Engineer: The target is a bacterial DUF5678 domain-containing protein, possibly just one domain of it: MNKQELFEKNLVLTTEFSRYVLEHPEVAKRIPKDAVVVILPEYDQELAEENLKIAKARREKDQPLVLVKVEKLAPVRKSRLVRPKVEIASV

The starting nanobody, numbered sequentially along its chain, is: QVKLQESGGGLVQPGESLTLSCAVSVRITNLLAIGWYRQAPGKQREMVASIIMFGLEYYLDSVKGRFTVSRDNTKNTVKLQMNSLKPEDTAIYYCNAYELKRGEVQEYWGQGTQVTVSS

Predicted starting complex, target first:
Amino acid sequence: MNKQELFEKNLVLTTEFSRYVLEHPEVAKRIPKDAVVVILPEYDQELAEENLKIAKARREKDQPLVLVKVEKLAPVRKSRLVRPKVEIASV
Amino acid sequence: QVKLQESGGGLVQPGESLTLSCAVSVRITNLLAIGWYRQAPGKQREMVASIIMFGLEYYLDSVKGRFTVSRDNTKNTVKLQMNSLKPEDTAIYYCNAYELKRGEVQEYWGQGTQVTVSS
């Protein structure tokens, strides 16, 4: 996995974690301000291993390491329209 | 809307150093990611170095160990320290950022700054 692909996959994970925290502010309070936060997708072992490797390389002495283990991603949201009727009006 | 302004580009000799700076119009701590891309003539734009919201950094393999990306949250800038520059590093360098706005990812680019490493 090249570094740009690694970054792009982690951008998706970071986006989804940010959305989750907005809905669950109690989670944000549990994360120390100086922590290294790493997201570990259990469905993608290679990505999880690379993310952990990068986090350990960046971690300073005594810096907390917070693991966010993700079992799966929910499907991307689809249109909110429910059974719309599409009609062509006669001119 | 996020505004990004690069500075610090120029002409240098091989082995010299440059520091690029990107001024950001929003709090950097609110961005999903911020970093640097480059594009050489006739080549595709490529990620050079990026920081994700939680502080993880990603580097292009050919620059790892020579380039360092960093944030200054007080000055609201992101910097790229480029050491041991090579002619292959010649490119337009762009600041790039991602923001989560109303649940949607928005991508922003700066105007770019030219870095030229002559032999």

Where does it sit?

Analyst: Mainly along the target's helix running through K3, F7, L11, T15 and R19, with CDR2 also reaching target I54, R58 and the strand residue V37. Every structure and outcome here is a computational prediction, and none comes from an assay.

Engineer: What happens with M53I in CDR2, plus Y98R and L100W in CDR3?

Analyst: Computed binding falls sharply. Binder Y98 lies against target F7 and L11, L100 meets target S18 and R19, and M53 only grazes the helix. The candidate has no reliable pose, so I can only suspect that a charge suits the greasy F7 patch poorly.

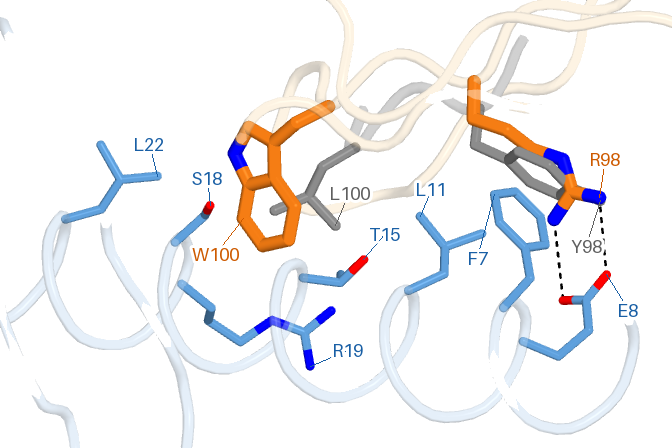
L100W and Y98R near target F7, L11, S18 and R19, with old side chains gray, new ones orange and target residues blue. Only one of the repeated predictions is pictured each time, with dashes for its possible hydrogen bonds; the text goes by what most predictions agree on, which may be fewer bonds.

Engineer: And A33P in CDR1 with L56P in CDR2?

Analyst: This candidate is far less likely to bind, by the model. Binder A33 rests on target F7, and L56 on target I54 and A55. No dependable pose remains. Proline restricts the backbone and removes its amide hydrogen, so either mutation could distort its loop.

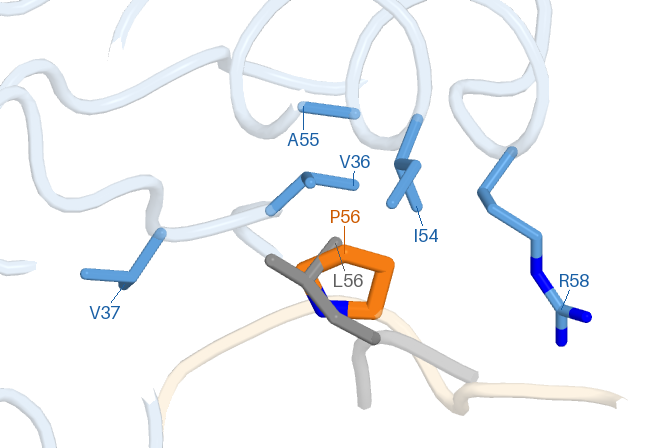
L56P near target I54, A55 and R58.

Engineer: What about Y58I in CDR2 and R102G in CDR3?

Analyst: Computed binding goes up, making this the current lead. Binder Y58 touched target L6, F7, N10 and I54, hydrogen-bonding to N10. Isoleucine gives up that bond and settles against K3, L6 and F7, perhaps a better fit for a compact hydrophobic group. Position 102 has no lasting contact either way, but its contribution can't be separated.

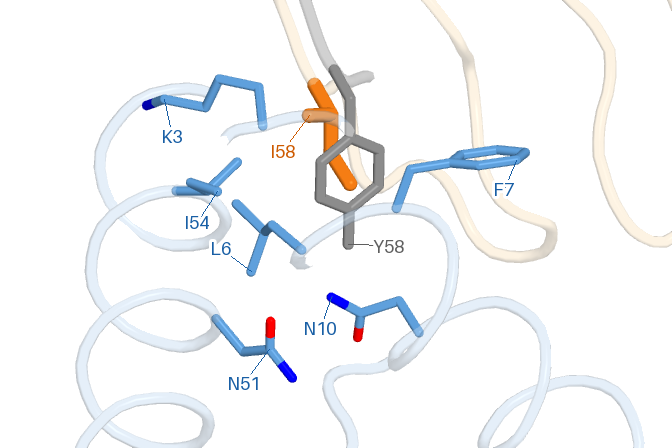
Y58I near target K3, L6, F7 and N10.

Engineer: Suppose the current lead takes F54I and Y98K.

Analyst: Computed binding drops steeply, and the model cannot place the candidate confidently. Binder F54 had covered target F17 and V37. Isoleucine might fit there badly, or lysine might be a poor substitute for the Y98 ring beside target F7 and L11.

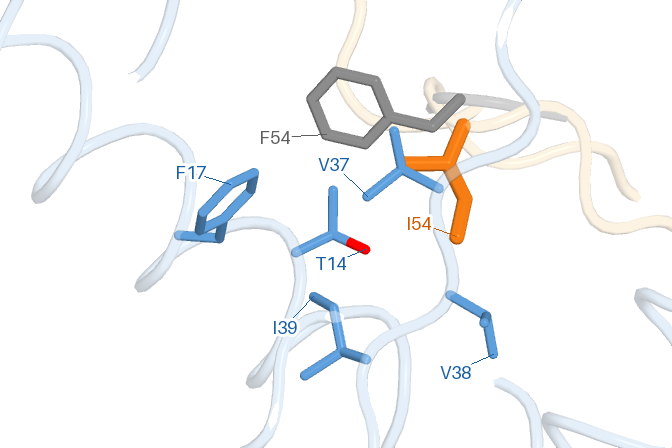
F54I near target T14, F17 and V37, with the variant laid onto the earlier design's pose.

Engineer: How do I52L and L56M fare, both in CDR2?

Analyst: By the model, the candidate is more likely to bind, and it becomes the current lead. Binder L52 keeps target F7 and N10 while trading T14 for L11. M56 keeps target N10 and I54 while trading A55 for N51. Target R58 loses its salt bridge to binder E57 but gains a hydrogen bond to the G55 backbone. These similarly sized side chains may simply follow the helices better.

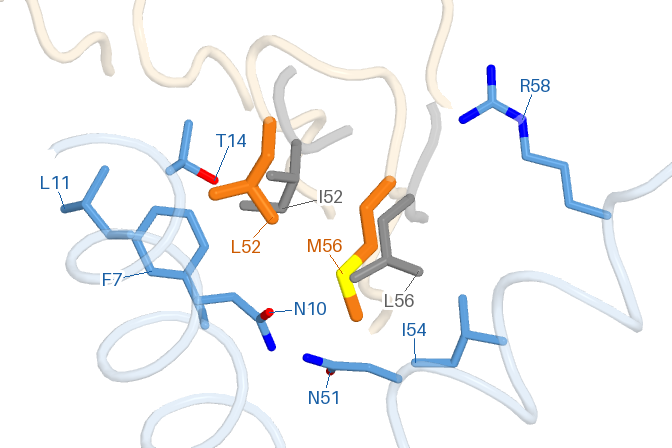
I52L and L56M near target F7, N10, L11, N51 and I54.

Engineer: What do L32F in CDR1 and S50A in CDR2 do?

Analyst: They send computed binding far down. Binder L32 sits on target T14 and T15, and S50 on target F7. A ring may crowd the helix, or the serine hydroxyl may matter; without a trustworthy pose, I can't tell.

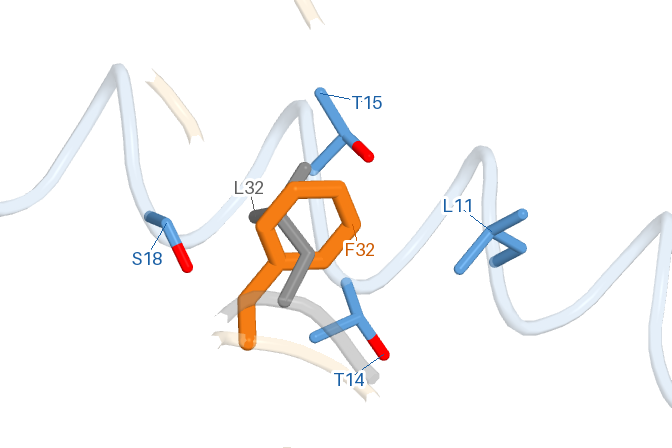
L32F near target L11, T14 and T15.

Engineer: And M56F and I58V, with V105L in CDR3?

Analyst: The model makes this candidate much less likely to bind. Binder F56 and V58 touch the same target residues as their predecessors, while L105 loosens the contact with target T15. Target R58 switches from the binder's G55 backbone back to E57. The contacts hardly explain so large a loss.

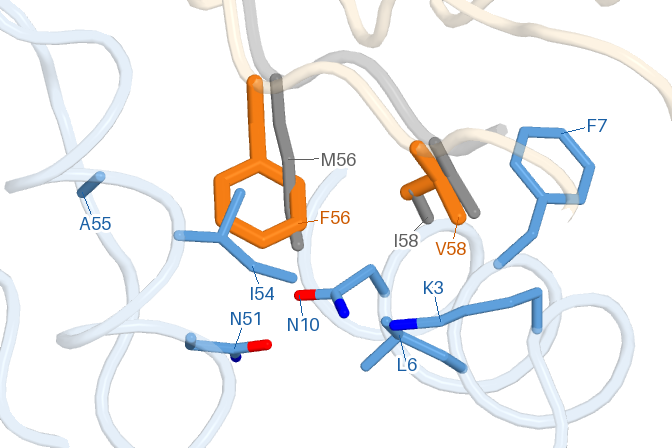
M56F and I58V near target L6, F7, N10, N51 and I54.

Engineer: What comes of S50G, G55I and V105T?

Analyst: A large fall in computed binding. Binder G50 only brushes target F7, and T105 slackens against target T15. I55 loses the backbone hydrogen bond glycine made to target R58. Removing a side chain at 50 and constraining the loop at 55 could both loosen the fit.

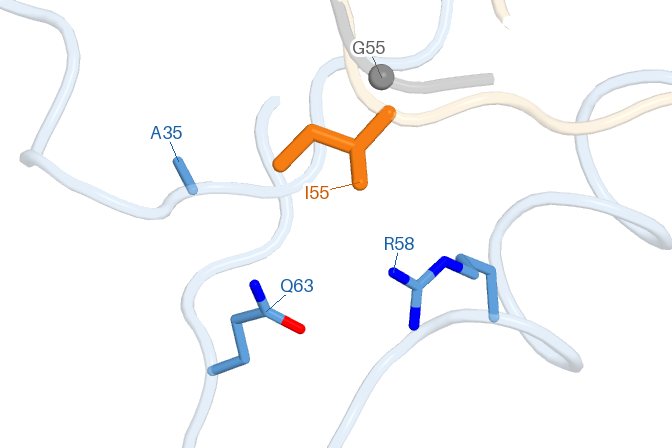
G55I near target A35 and R58.

Engineer: How about F54W with Y98Q?

Analyst: Computed binding goes down. Binder W54 keeps target T14, F17 and V37 and adds a hydrogen bond to S18. Q98 holds target L11 but lets go of F7, as does the binder's framework M47. Uncovering F7 may cost more than the new bond returns.

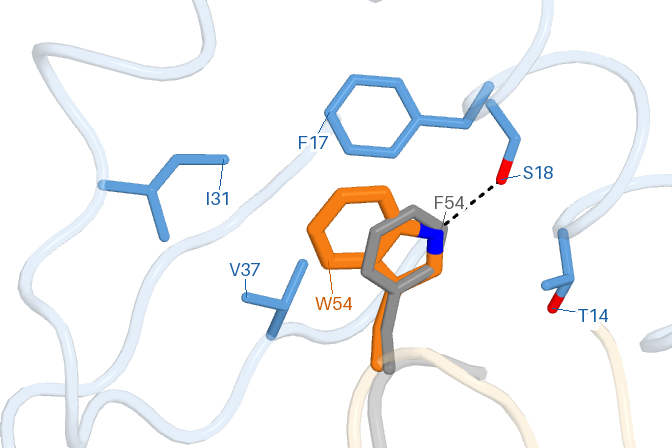
F54W near target T14, F17, S18 and V37.

Engineer: And E57R with Y98L?

Analyst: That candidate is far less likely to bind, by the model. Binder L98 reaches target L11 but misses F7, suggesting that hydrophobicity alone can't replace the ring. Position 57 makes little contact before or after, though arginine brings a like charge toward target R58.

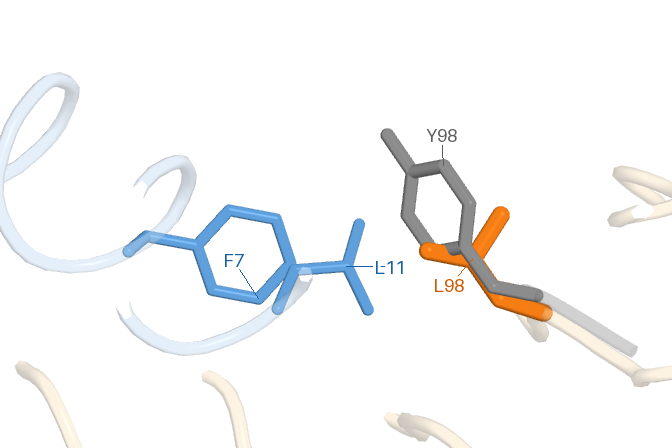
Y98L near target F7 and L11.

Engineer: What if CDR2 takes F54N and M56S?

Analyst: Computed binding declines. Binder N54 hydrogen-bonds to the backbone of target V37, and through its own backbone to target R58, but the ring's packing on T14, F17 and V37 is gone. S56 largely abandons methionine's contacts with target N10, N51 and I54. The polar bonds apparently don't repay the lost packing.

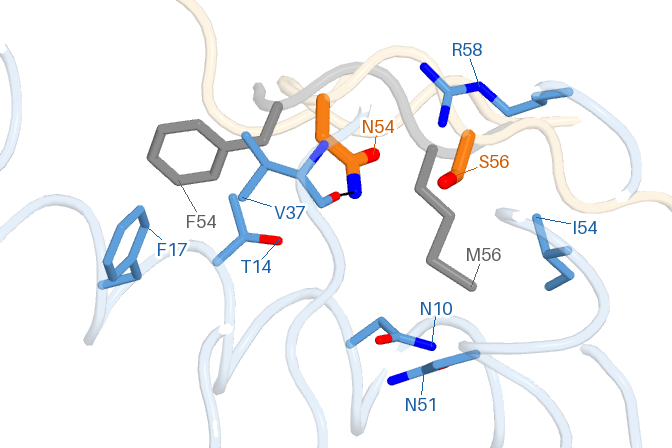
F54N and M56S near target F17, V37, N51, I54 and R58.

Engineer: What about L32I and V105L?

Analyst: Computed binding is essentially unchanged, and the current lead stays. Binder I32 keeps target T14 and T15, while L105 shifts from target T15 to L11. Both positions seem to accept a similar aliphatic residue, which hints that the earlier loss involving V105L came from M56F or I58V.

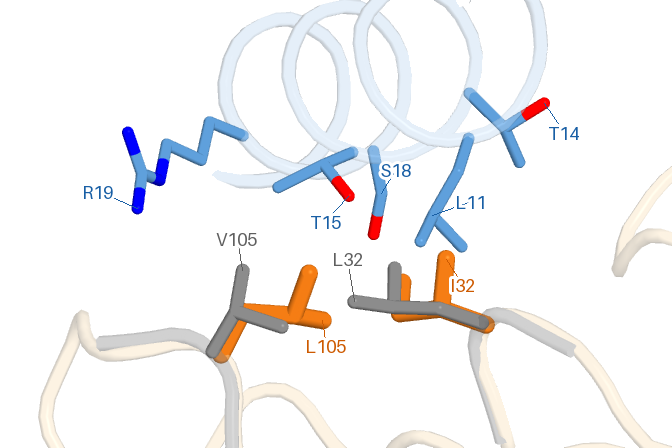
L32I and V105L near target L11, T14 and T15.

Engineer: And L52I together with Y98A?

Analyst: Computed binding goes down a long way. Binder I52 returns from target L11 to T14, and A98 is too short to hold F7 or L11. Earlier leads tolerated I52, so the missing tyrosine is the likelier cause.

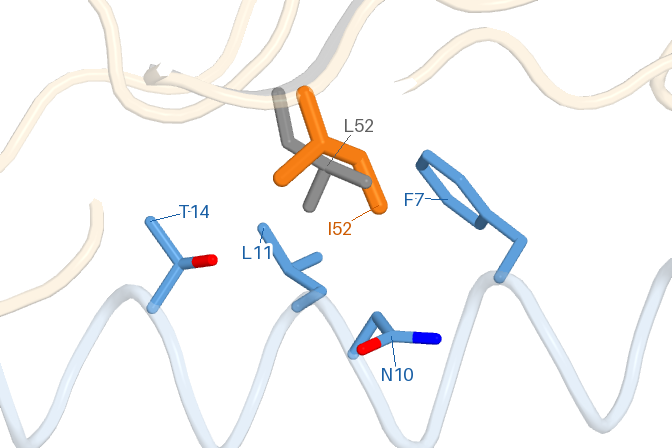
L52I near target F7, N10, L11 and T14.

Engineer: What happens with T29S in CDR1, F54L, and G103K in CDR3?

Analyst: The candidate is more likely to bind, by the model, and takes over as the current lead. Binder L54 keeps target F17 and V37, trades T14 for I39, and forms a backbone hydrogen bond to target R58. K103 preserves glycine's backbone bond to target R19, and position 29 makes no sustained contact. Leucine's fit against the strand is a plausible reason, though it isn't tested alone.

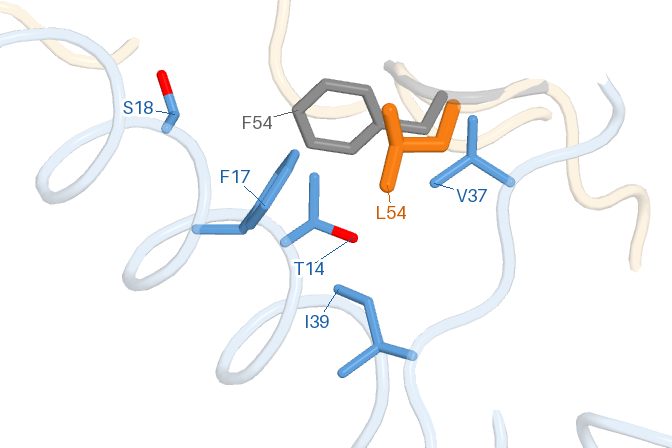
F54L near target F17, V37 and I39.

Engineer: From there, M53L and L54W?

Analyst: Computed binding drops. Binder position 53 skims target T14 and S18 with either residue. W54 keeps target F17 and V37 and picks up T14 and V21, but loses I39 and the backbone bond to R58. The bulky ring seems to favor the helix at the strand's expense.

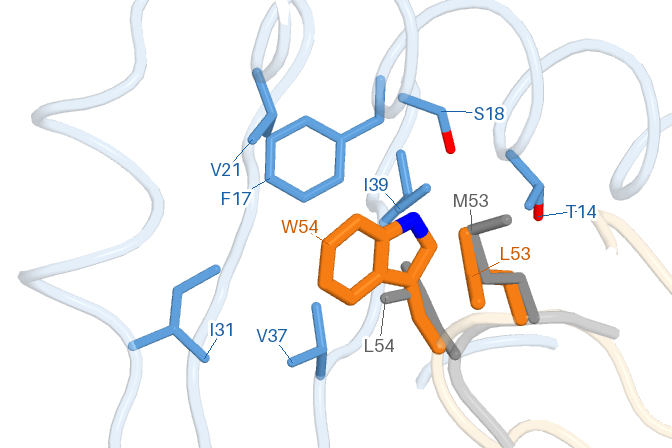
L54W and M53L near target T14, F17, V21, V37 and I39.

Engineer: How does L52F with G55T turn out?

Analyst: Less likely to bind, by the model. Binder F52 adds target T14 to leucine's contacts. T55 packs against target R58 and bonds to it through the backbone, while E57 regains its salt bridge. However, binder L54 loses its bond to R58, and M47 leaves target F7. The added bulk may shift the loop unfavorably despite the new contacts.

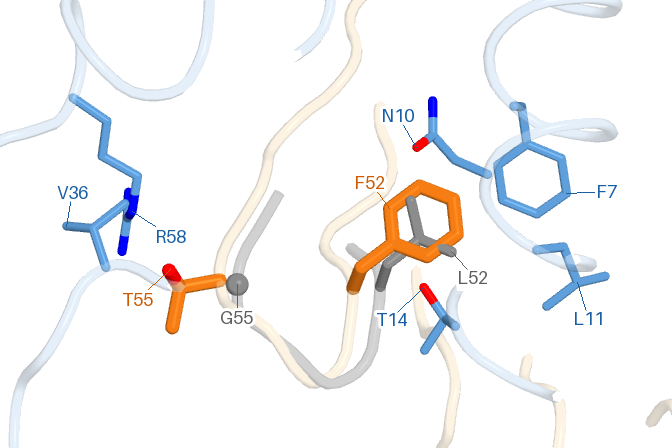
L52F and G55T near target F7, L11, T14 and R58.

Engineer: And A33N, S50F and L54Y?

Analyst: Computed binding falls heavily. Binder N33 leaves target F7 for L11 and a hydrogen bond to T14. F50 still touches target F7, but Y98 no longer does. Y54 meets target T14 and V37 while losing F17, I39 and the R58 bond. Crowding around F7 and a poorer fit at the strand could both contribute.

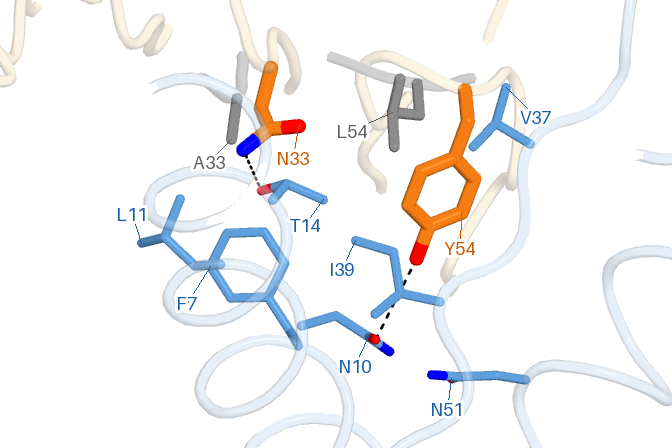
L54Y and A33N near target F7, L11, T14, V37 and I39.

Engineer: Which design comes out best overall?

Analyst: The one carrying T29S, I52L, F54L, L56M, Y58I, R102G and G103K. It has a confidently predicted interface and, by the model, is far more likely to bind than the start: QVKLQESGGGLVQPGESLTLSCAVSVRISNLLAIGWYRQAPGKQREMVASILMLGMEIYLDSVKGRFTVSRDNTKNTVKLQMNSLKPEDTAIYYCNAYELKGKEVQEYWGQGTQVTVSS

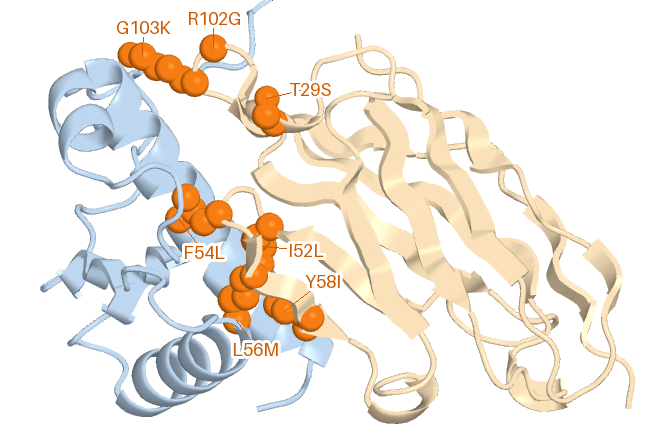
The final complex, with the target pale blue, the binder pale orange and side chains that differ from the start as orange spheres.

Engineer: So what does this target want from a binder?

Analyst: The predictions favor close packing around target F7 and L11. Binder Y98 and L52 cover both, while small A33 and S50, along with M47 and I58, surround F7. Every candidate replacing Y98 does worse, though each carries other mutations too.

Beyond that patch, they favor leucine at binder 54 for target F17, V37 and I39, flexible methionine at 56 for target N10, N51 and I54, and aliphatic residues at 32 and 105 along the helix near target T15. Binder L100 and the backbone at 103 hold target R19, and D61 pairs with target K3.

With the caution that mutations came in groups, the predictions argue against prolines at binder 33 and 56, branched replacements for G55, new aromatic rings at 32, 50, 52 or 56, and larger rings at 54. They also discourage trading hydrophobic packing for hydrogen bonds, or giving up other contacts for the salt bridge to target R58.